Designing a minibinder for a Paenibacillus DUF7662 protein

The target is a DUF7662 domain-containing protein from an unclassified Paenibacillus.

Target sequence: MSKYDRLNDYLKNQIEIKLSYSELQQVIGYPLPPSAHTDRTWWGNTMNPTRTQAHAWLTAGWKVKGVDLGKSVIFIRNDVDSR

Starting binder: QSSSPAAAIVELIFSLQYLATSNFLEELEEIKKKKGKDGKKAIKKAKKRLIELYESRIEFLKELKKKYKDSPEAKKAINKAIKIYKKKKKKAKQ

Co-folded model of the target and the binder:
Amino acid sequence: MSKYDRLNDYLKNQIEIKLSYSELQQVIGYPLPPSAHTDRTWWGNTMNPTRTQAHAWLTAGWKVKGVDLGKSVIFIRNDVDSR
Amino acid sequence: QSSSPAAAIVELIFSLQYLATSNFLEELEEIKKKKGKDGKKAIKKAKKRLIELYESRIEFLKELKKKYKDSPEAKKAINKAIKIYKKKKKKAKQ
């Protein structure tokens, strides 16, 4: 199953996506900072002003579901149907 | 509301890219406050890197559009993002 097939399955059945650090850095065109590799709290879902990276995914309607430090991150869509 | 999952993923990608650009632009504004030869060298280097960043994002988005060719909503979002980066690249060259 290719990486594109896995993405298609997520689009059909779920609103989450797993990205490797390599894929994420390719997407943004910039290396992730050392904190992203070593500090799980860097990935926290907070609107704290110092957590500007969290502002990016949260304002797009997404949350970090989990992180495997140095390897991958899972984003989930922050659904408006949640009460 | 009822945006497709493909379009939602494209919006995440664009927002992550926007964050990286916003941080870089803030650093550029601080560099502009520096004076003399070192400030001018730093500004030139930052502009070159910014142009390369926009080029890389346009290339990535073109490949992403091939992947989502069957989603009109995703293609529309990708085309909008490409237009934004082309405009920013042109401005950065000025």
């Amino acid at each position: 199953m290719s990486k594109y097939d896995r993405l298609n399955d997520y689009l059909k059945n779920q609103i989450e996506i797993k990205l490797s650090y390599s894929e994420l850095q390719q997407v943004i065109g910039y290396p992730l900072p050392p904190s992203a590799h070593t500090d799980r709290t860097w990935w926290g879902n907070t609107m704290n002003p110092t957590r500007t990276q969290a502002h990016a995914w949260l304002t797009a309607g997404w949350k970090v579901k989990g992180v495997d430090l140095g390897k991958s991150v899972i984003f989930i869509r922050n659904d408006v149907d949640s009460r | 509301q009822s945006s497709s999952p493909a379009a939602a993923i494209v919006e995440l990608i664009f927002s992550l890219q926007y964050l990286a650009t916003s941080n870089f632009l803030e650093e550029l504004e601080e560099i502009k406050k520096k004076k003399g030869k070192d400030g001018k060298k730093a500004i030139k280097k930052a502009k070159k890197r910014l142009i390369e960043l926009y080029e890389s994002r346009i290339e990535f988005l073109k490949e992403l559009k091939k992947k989502y060719k069957d989603s009109p909503e995703a293609k529309k979002a990708i085309n909008k993002a490409i237009k934004i980066y082309k405009k920013k690249k042109k401005k950065a060259k000025q």

All structures and changes in binding described here are computed, not measured.

Q: In round one, what comes of mutating the binder's leucine 12 to threonine and alanine 20 to glycine?

A: Predicted affinity falls, so the starting design remains the reference, the best design so far. Both mutations trim side chains in the first helix, but neither design docks reliably, so contacts cannot explain the drop.

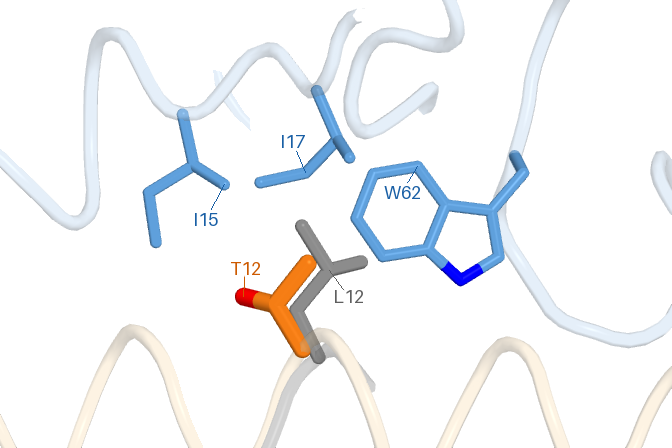
Leucine 12 to threonine near target Ile15, Ile17 and Trp62, with the old binder overlaid on the new pose (old side chain gray, new orange, target residues blue). Dashes in these pictures mark polar contacts in a single prediction; some don't hold up in repeat predictions, and the text doesn't count them.

Q: What about leucine 12 to phenylalanine?

A: This is expected to hurt. The larger, aromatic side chain leaves the binder's placement just as unresolved, and the reference stands.

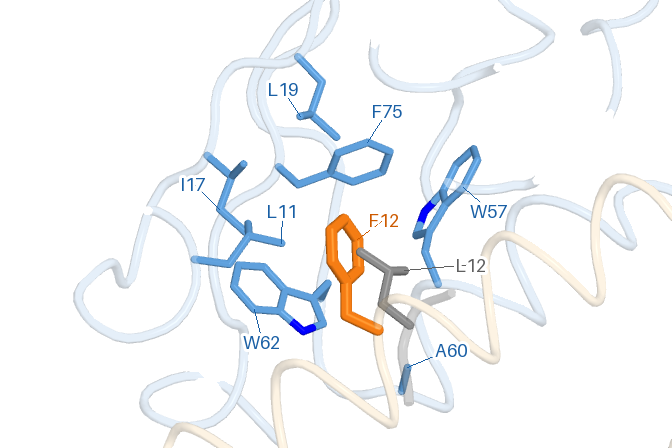
Leucine 12 to phenylalanine, with target Trp57, Trp62 and Phe75.

Q: How do leucine 16 to asparagine and leucine 19 to methionine fare together?

A: They are predicted to diminish binding. Asparagine makes this stretch of the first helix more polar, while methionine stays hydrophobic. With still no dependable pose, the cause is unclear.

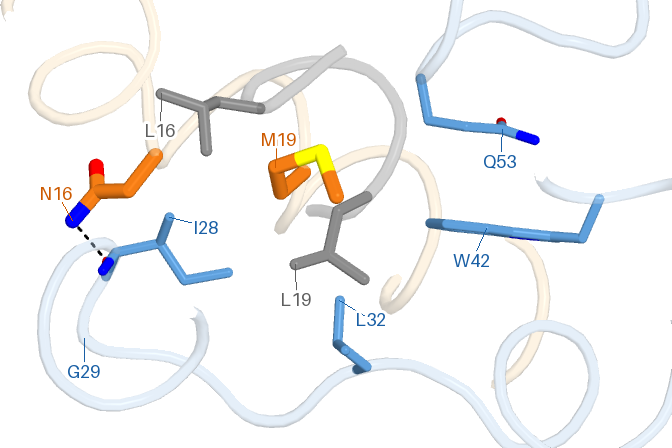
Leucine 16 to asparagine and leucine 19 to methionine near target Ile28, Trp42 and Gln53, with the old binder overlaid on the new pose.

Q: What does leucine 19 to tryptophan do?

A: Predicted affinity rises sharply, making this the new reference. The previously unsettled binder now has a defined pose, with Trp19 nestled against the target's Trp42, Thr52, Gln53 and Ala56 and hydrogen bonded to Thr52. Tryptophan offers a broad ring and an NH donor, both absent from leucine, which plausibly lets it anchor the helix on this partly polar patch.

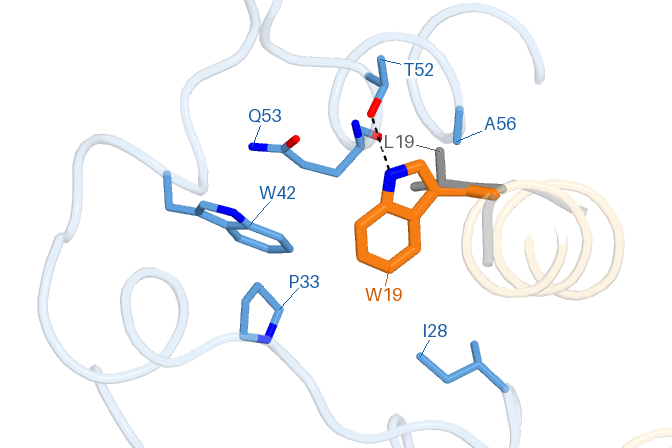
Leucine 19 to tryptophan, with target Trp42, Thr52, Gln53 and Ala56.

Q: What follows from serine 3 to alanine and arginine 57 to glutamine?

A: The pair is expected to help, and both carry forward. Binder residue 3, in the N-terminal loop, goes from grazing target Arg77 to grazing Val80. In the second helix, Gln57 keeps arginine's hydrogen bond to the target's Ile28 backbone, an interaction that needs no charge. Elsewhere, binder Ala8 and Gln17 stop packing against target Trp62 and Ile28, respectively. These contacts neither explain the gain nor single out a mutation.

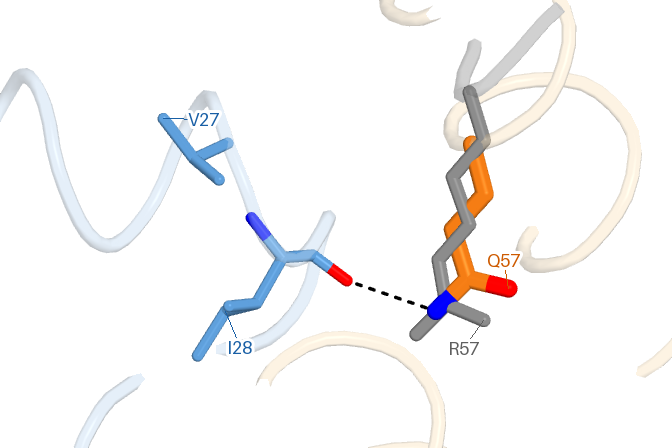
Arginine 57 to glutamine, with target Val27 and Ile28.

Q: And leucine 16 to tyrosine with glutamine 17 to phenylalanine?

A: Predicted affinity falls steeply, and the pose becomes uncertain. In the reference, Leu16 rests against target Phe75, and Gln17 hydrogen bonds to the target's Val27 backbone. Tyrosine may crowd the first contact, and phenylalanine's side chain cannot make the second. Either could be responsible.

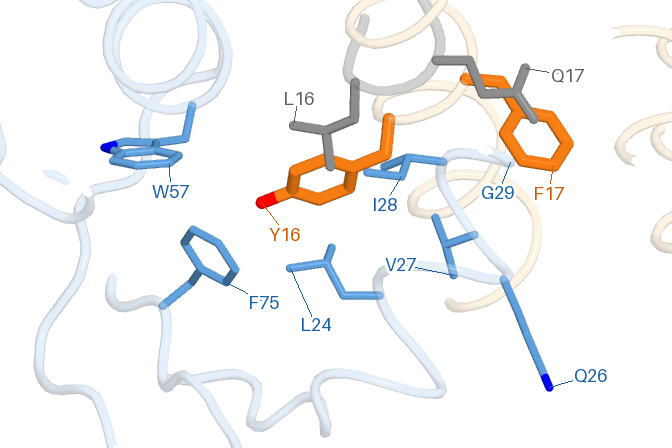
Leucine 16 to tyrosine and glutamine 17 to phenylalanine, with target Val27, Trp57 and Phe75.

Q: How does the binder take glutamine 1 to serine and alanine 20 to leucine?

A: These mutations are predicted to boost binding, and both join the reference. Ser1 brushes target Asp81, where glutamine had no lasting contact. Leu20 meets target Ile28 and Tyr30 as alanine did, perhaps covering that hydrophobic surface more fully. Binder Phe60 also gains packing against target Gln26, while binder Glu27 loses a hydrogen bond to Tyr30. The credit belongs to the pair.

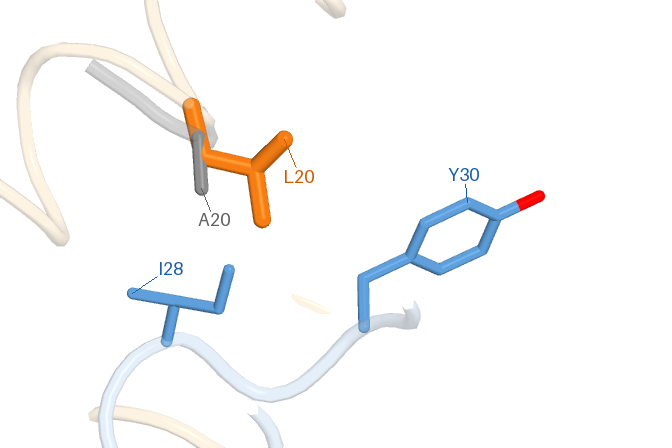
Alanine 20 to leucine, with target Ile28 and Tyr30.

Q: What happens with arginine 49 to threonine?

A: Predicted affinity drops sharply, so the reference stays. Arg49, in the second helix, only skims target Tyr30, and threonine makes no stable contact. So faint an interaction hardly explains the loss. Threonine's weaker preference for helices, or the missing charge, may contribute.

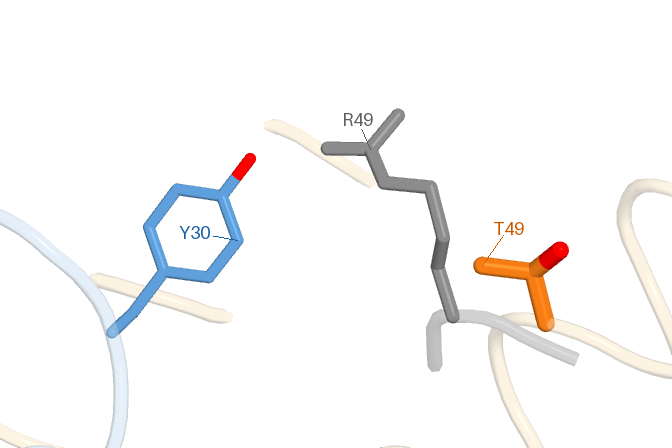
Arginine 49 to threonine, with target Tyr30.

Q: What is the effect of leucine 16 to isoleucine?

A: It is expected to hurt badly. Leucine's packing against target Phe75 gives way to an unreliable pose. Isoleucine is the same size and similarly hydrophobic but branches nearer the backbone, suggesting that shape matters here.

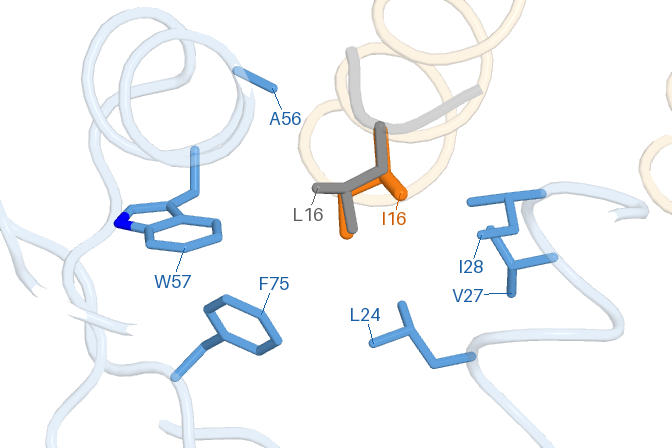
Leucine 16 to isoleucine, with target Val27, Trp57 and Phe75.

Q: Where do lysine 45 to glutamate and arginine 49 to alanine lead?

A: To a large fall in predicted affinity, with no convincing pose. Lys45 has no persistent target contact and Arg49 just reaches target Tyr30, so contacts explain little. Both mutations make the second helix less positive. Alanine suits helices, so helix preference is unlikely to account for every loss involving position 49.

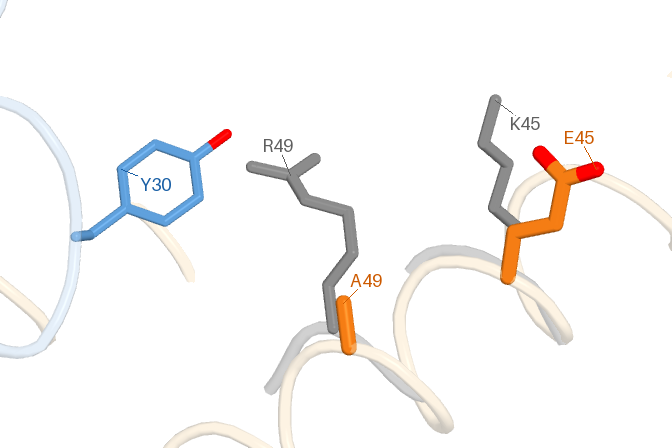
Lysine 45 to glutamate and arginine 49 to alanine near target Tyr30, with the variant overlaid on the earlier pose.

Q: How about proline 5 to glutamate with isoleucine 13 to valine?

A: Together they are predicted to diminish binding greatly. In the reference's first helix, Pro5 lies against target Ile15 and Ile13 against target Val27, whereas the variant cannot be placed with confidence. One hydrophobic residue becomes charged and the other shrinks, and this round cannot separate their effects.

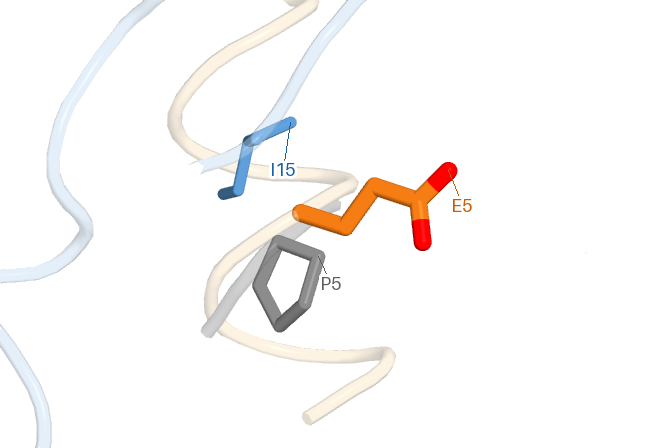
Proline 5 to glutamate, with target Ile15.

Q: What results from isoleucine 13 to valine and leucine 53 to glycine?

A: Predicted affinity falls a long way. Val13 still reaches target Val27, but where Leu53 pressed against target Gly29, glycine only brushes Gly29 and Tyr30. A new hydrogen bond from binder Ser56 to the target's Gln26 backbone does not compensate. Glycine removes packing and may loosen the second helix, though valine could share the blame.

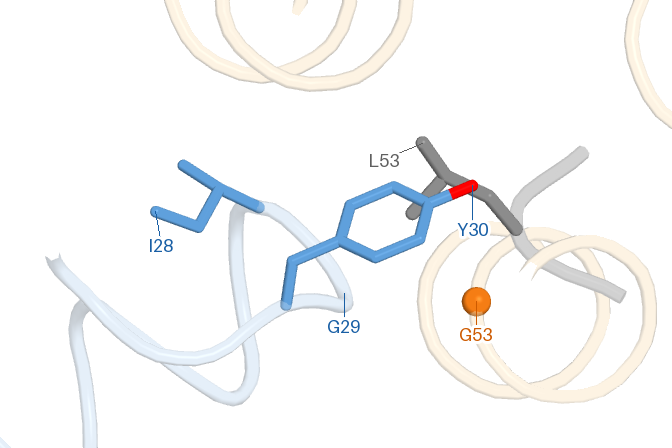
Leucine 53 to glycine, with target Ile28, Gly29 and Tyr30.

Q: What does proline 5 to glutamate do alone?

A: It is expected to hurt severely even without valine 13. Glu5 still contacts target Ile15, but the pose shifts. A flexible, charged side chain is probably a poorer partner for isoleucine than proline's rigid, nonpolar ring.

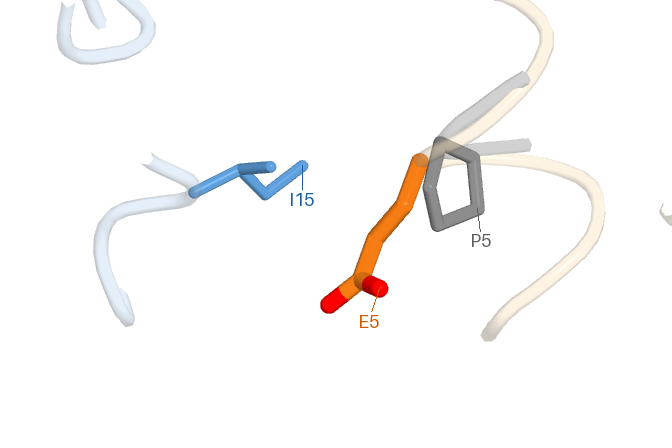
Proline 5 to glutamate, with target Ile15.

Q: And leucine 16 to asparagine by itself?

A: Predicted affinity plunges, and the binder no longer docks reliably. A small polar amide is likely a poor substitute for leucine against target Phe75. With the isoleucine result, this suggests the site needs both hydrophobicity and a particular shape.

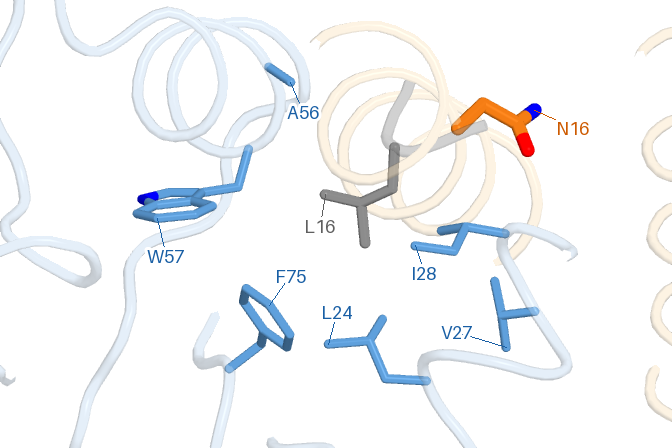
Leucine 16 to asparagine near target Val27, Trp57 and Phe75, with the variant overlaid on the earlier pose.

Q: How do alanine 8 to serine and arginine 49 to phenylalanine perform?

A: They are predicted to diminish binding substantially, leaving the placement in doubt. In the reference, Ala8 tucks against target Arg77 and its backbone hydrogen bonds to target Trp62. Serine adds a hydroxyl that may fit poorly there, while phenylalanine removes the charge near target Tyr30. Neither effect is isolated.

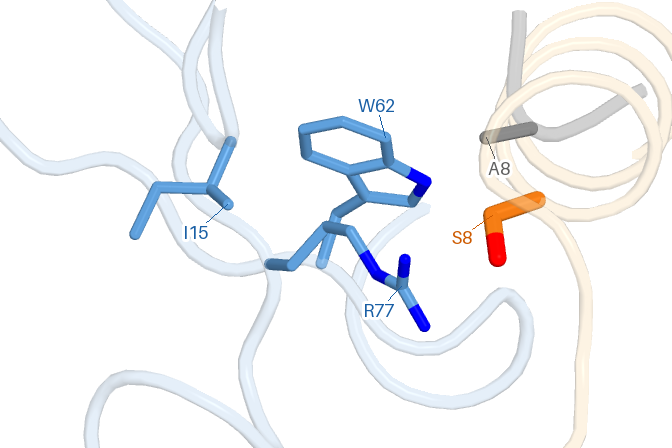
Alanine 8 to serine, with target Ile15, Trp62 and Arg77.

Q: What comes of isoleucine 9 to alanine?

A: Predicted affinity falls, though less steeply than in the preceding round. Ile9 fits against target Ile17 and Trp62, which alanine scarcely reaches. The lost hydrophobic packing is the likely cause.

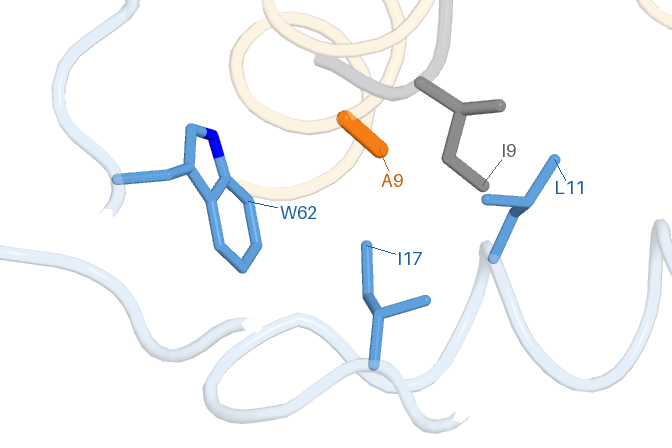
Isoleucine 9 to alanine, with target Ile17 and Trp62.

Q: What about serine 2 to asparagine with glutamine 17 to arginine?

A: This pair is expected to hurt considerably, and no trustworthy pose emerges. Ser2 only grazes target Arg77 and Asp79, whereas Gln17 hydrogen bonds to the target's Val27 backbone. Arginine can donate hydrogen bonds too, but may be too long here. That remains a guess, since both residues change.

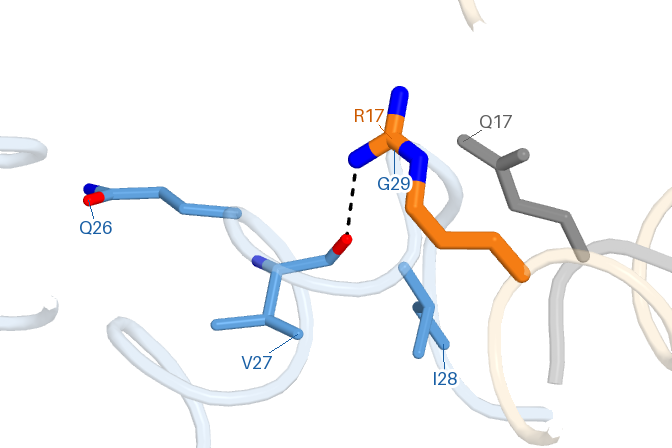
Glutamine 17 to arginine, with target Gln26, Val27 and Ile28.

The best design is the reference from round seven, carrying Ser1, Ala3, Trp19, Leu20 and Gln57. Its interface is modelled with confidence, and its predicted affinity is far above the starting design's.

Final binder: SSASPAAAIVELIFSLQYWLTSNFLEELEEIKKKKGKDGKKAIKKAKKRLIELYESQIEFLKELKKKYKDSPEAKKAINKAIKIYKKKKKKAKQ

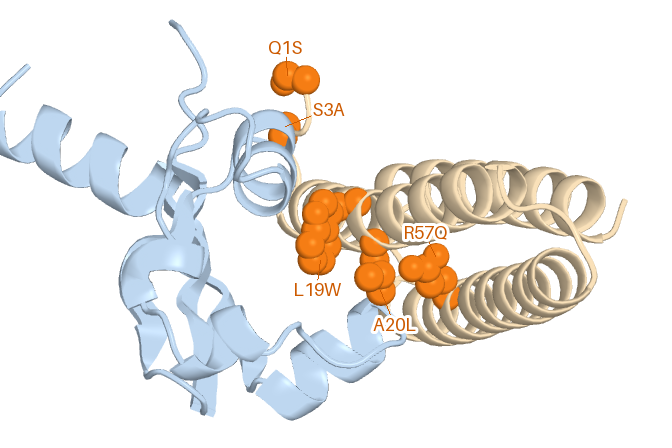
The final complex, with the target pale blue, the binder pale orange and side chains that differ from the start as orange spheres.

For this target, the predictions favor a largely hydrophobic first helix, anchored by tryptophan at binder position 19 against target Trp42, Thr52, Gln53 and Ala56. They favor leucine at 16 against target Phe75, proline at 5 against Ile15, and a bulky nonpolar residue at 9 against Ile17 and Trp62. Binder Leu12 covers target Trp57, Trp62 and Phe75, while Ile13, Leu20, Phe24, Leu53 and Phe60 line the target stretch from Gln26 to Tyr30.

Polar contacts complete the modelled interface. Binder Gln17 and Gln57 hydrogen bond to the target backbone at Val27 and Ile28, and binder Ser15 does so at Ala56. Binder Glu11 forms a salt bridge with target Arg77. None of these four is tested alone.

The predictions argue against isoleucine or asparagine at binder position 16, glutamate at 5 and alanine at 9. They also discourage replacing Arg49, despite its slight contact. Evidence from paired mutations adds caution about changing Ala8, Ile13, Gln17 or Leu53.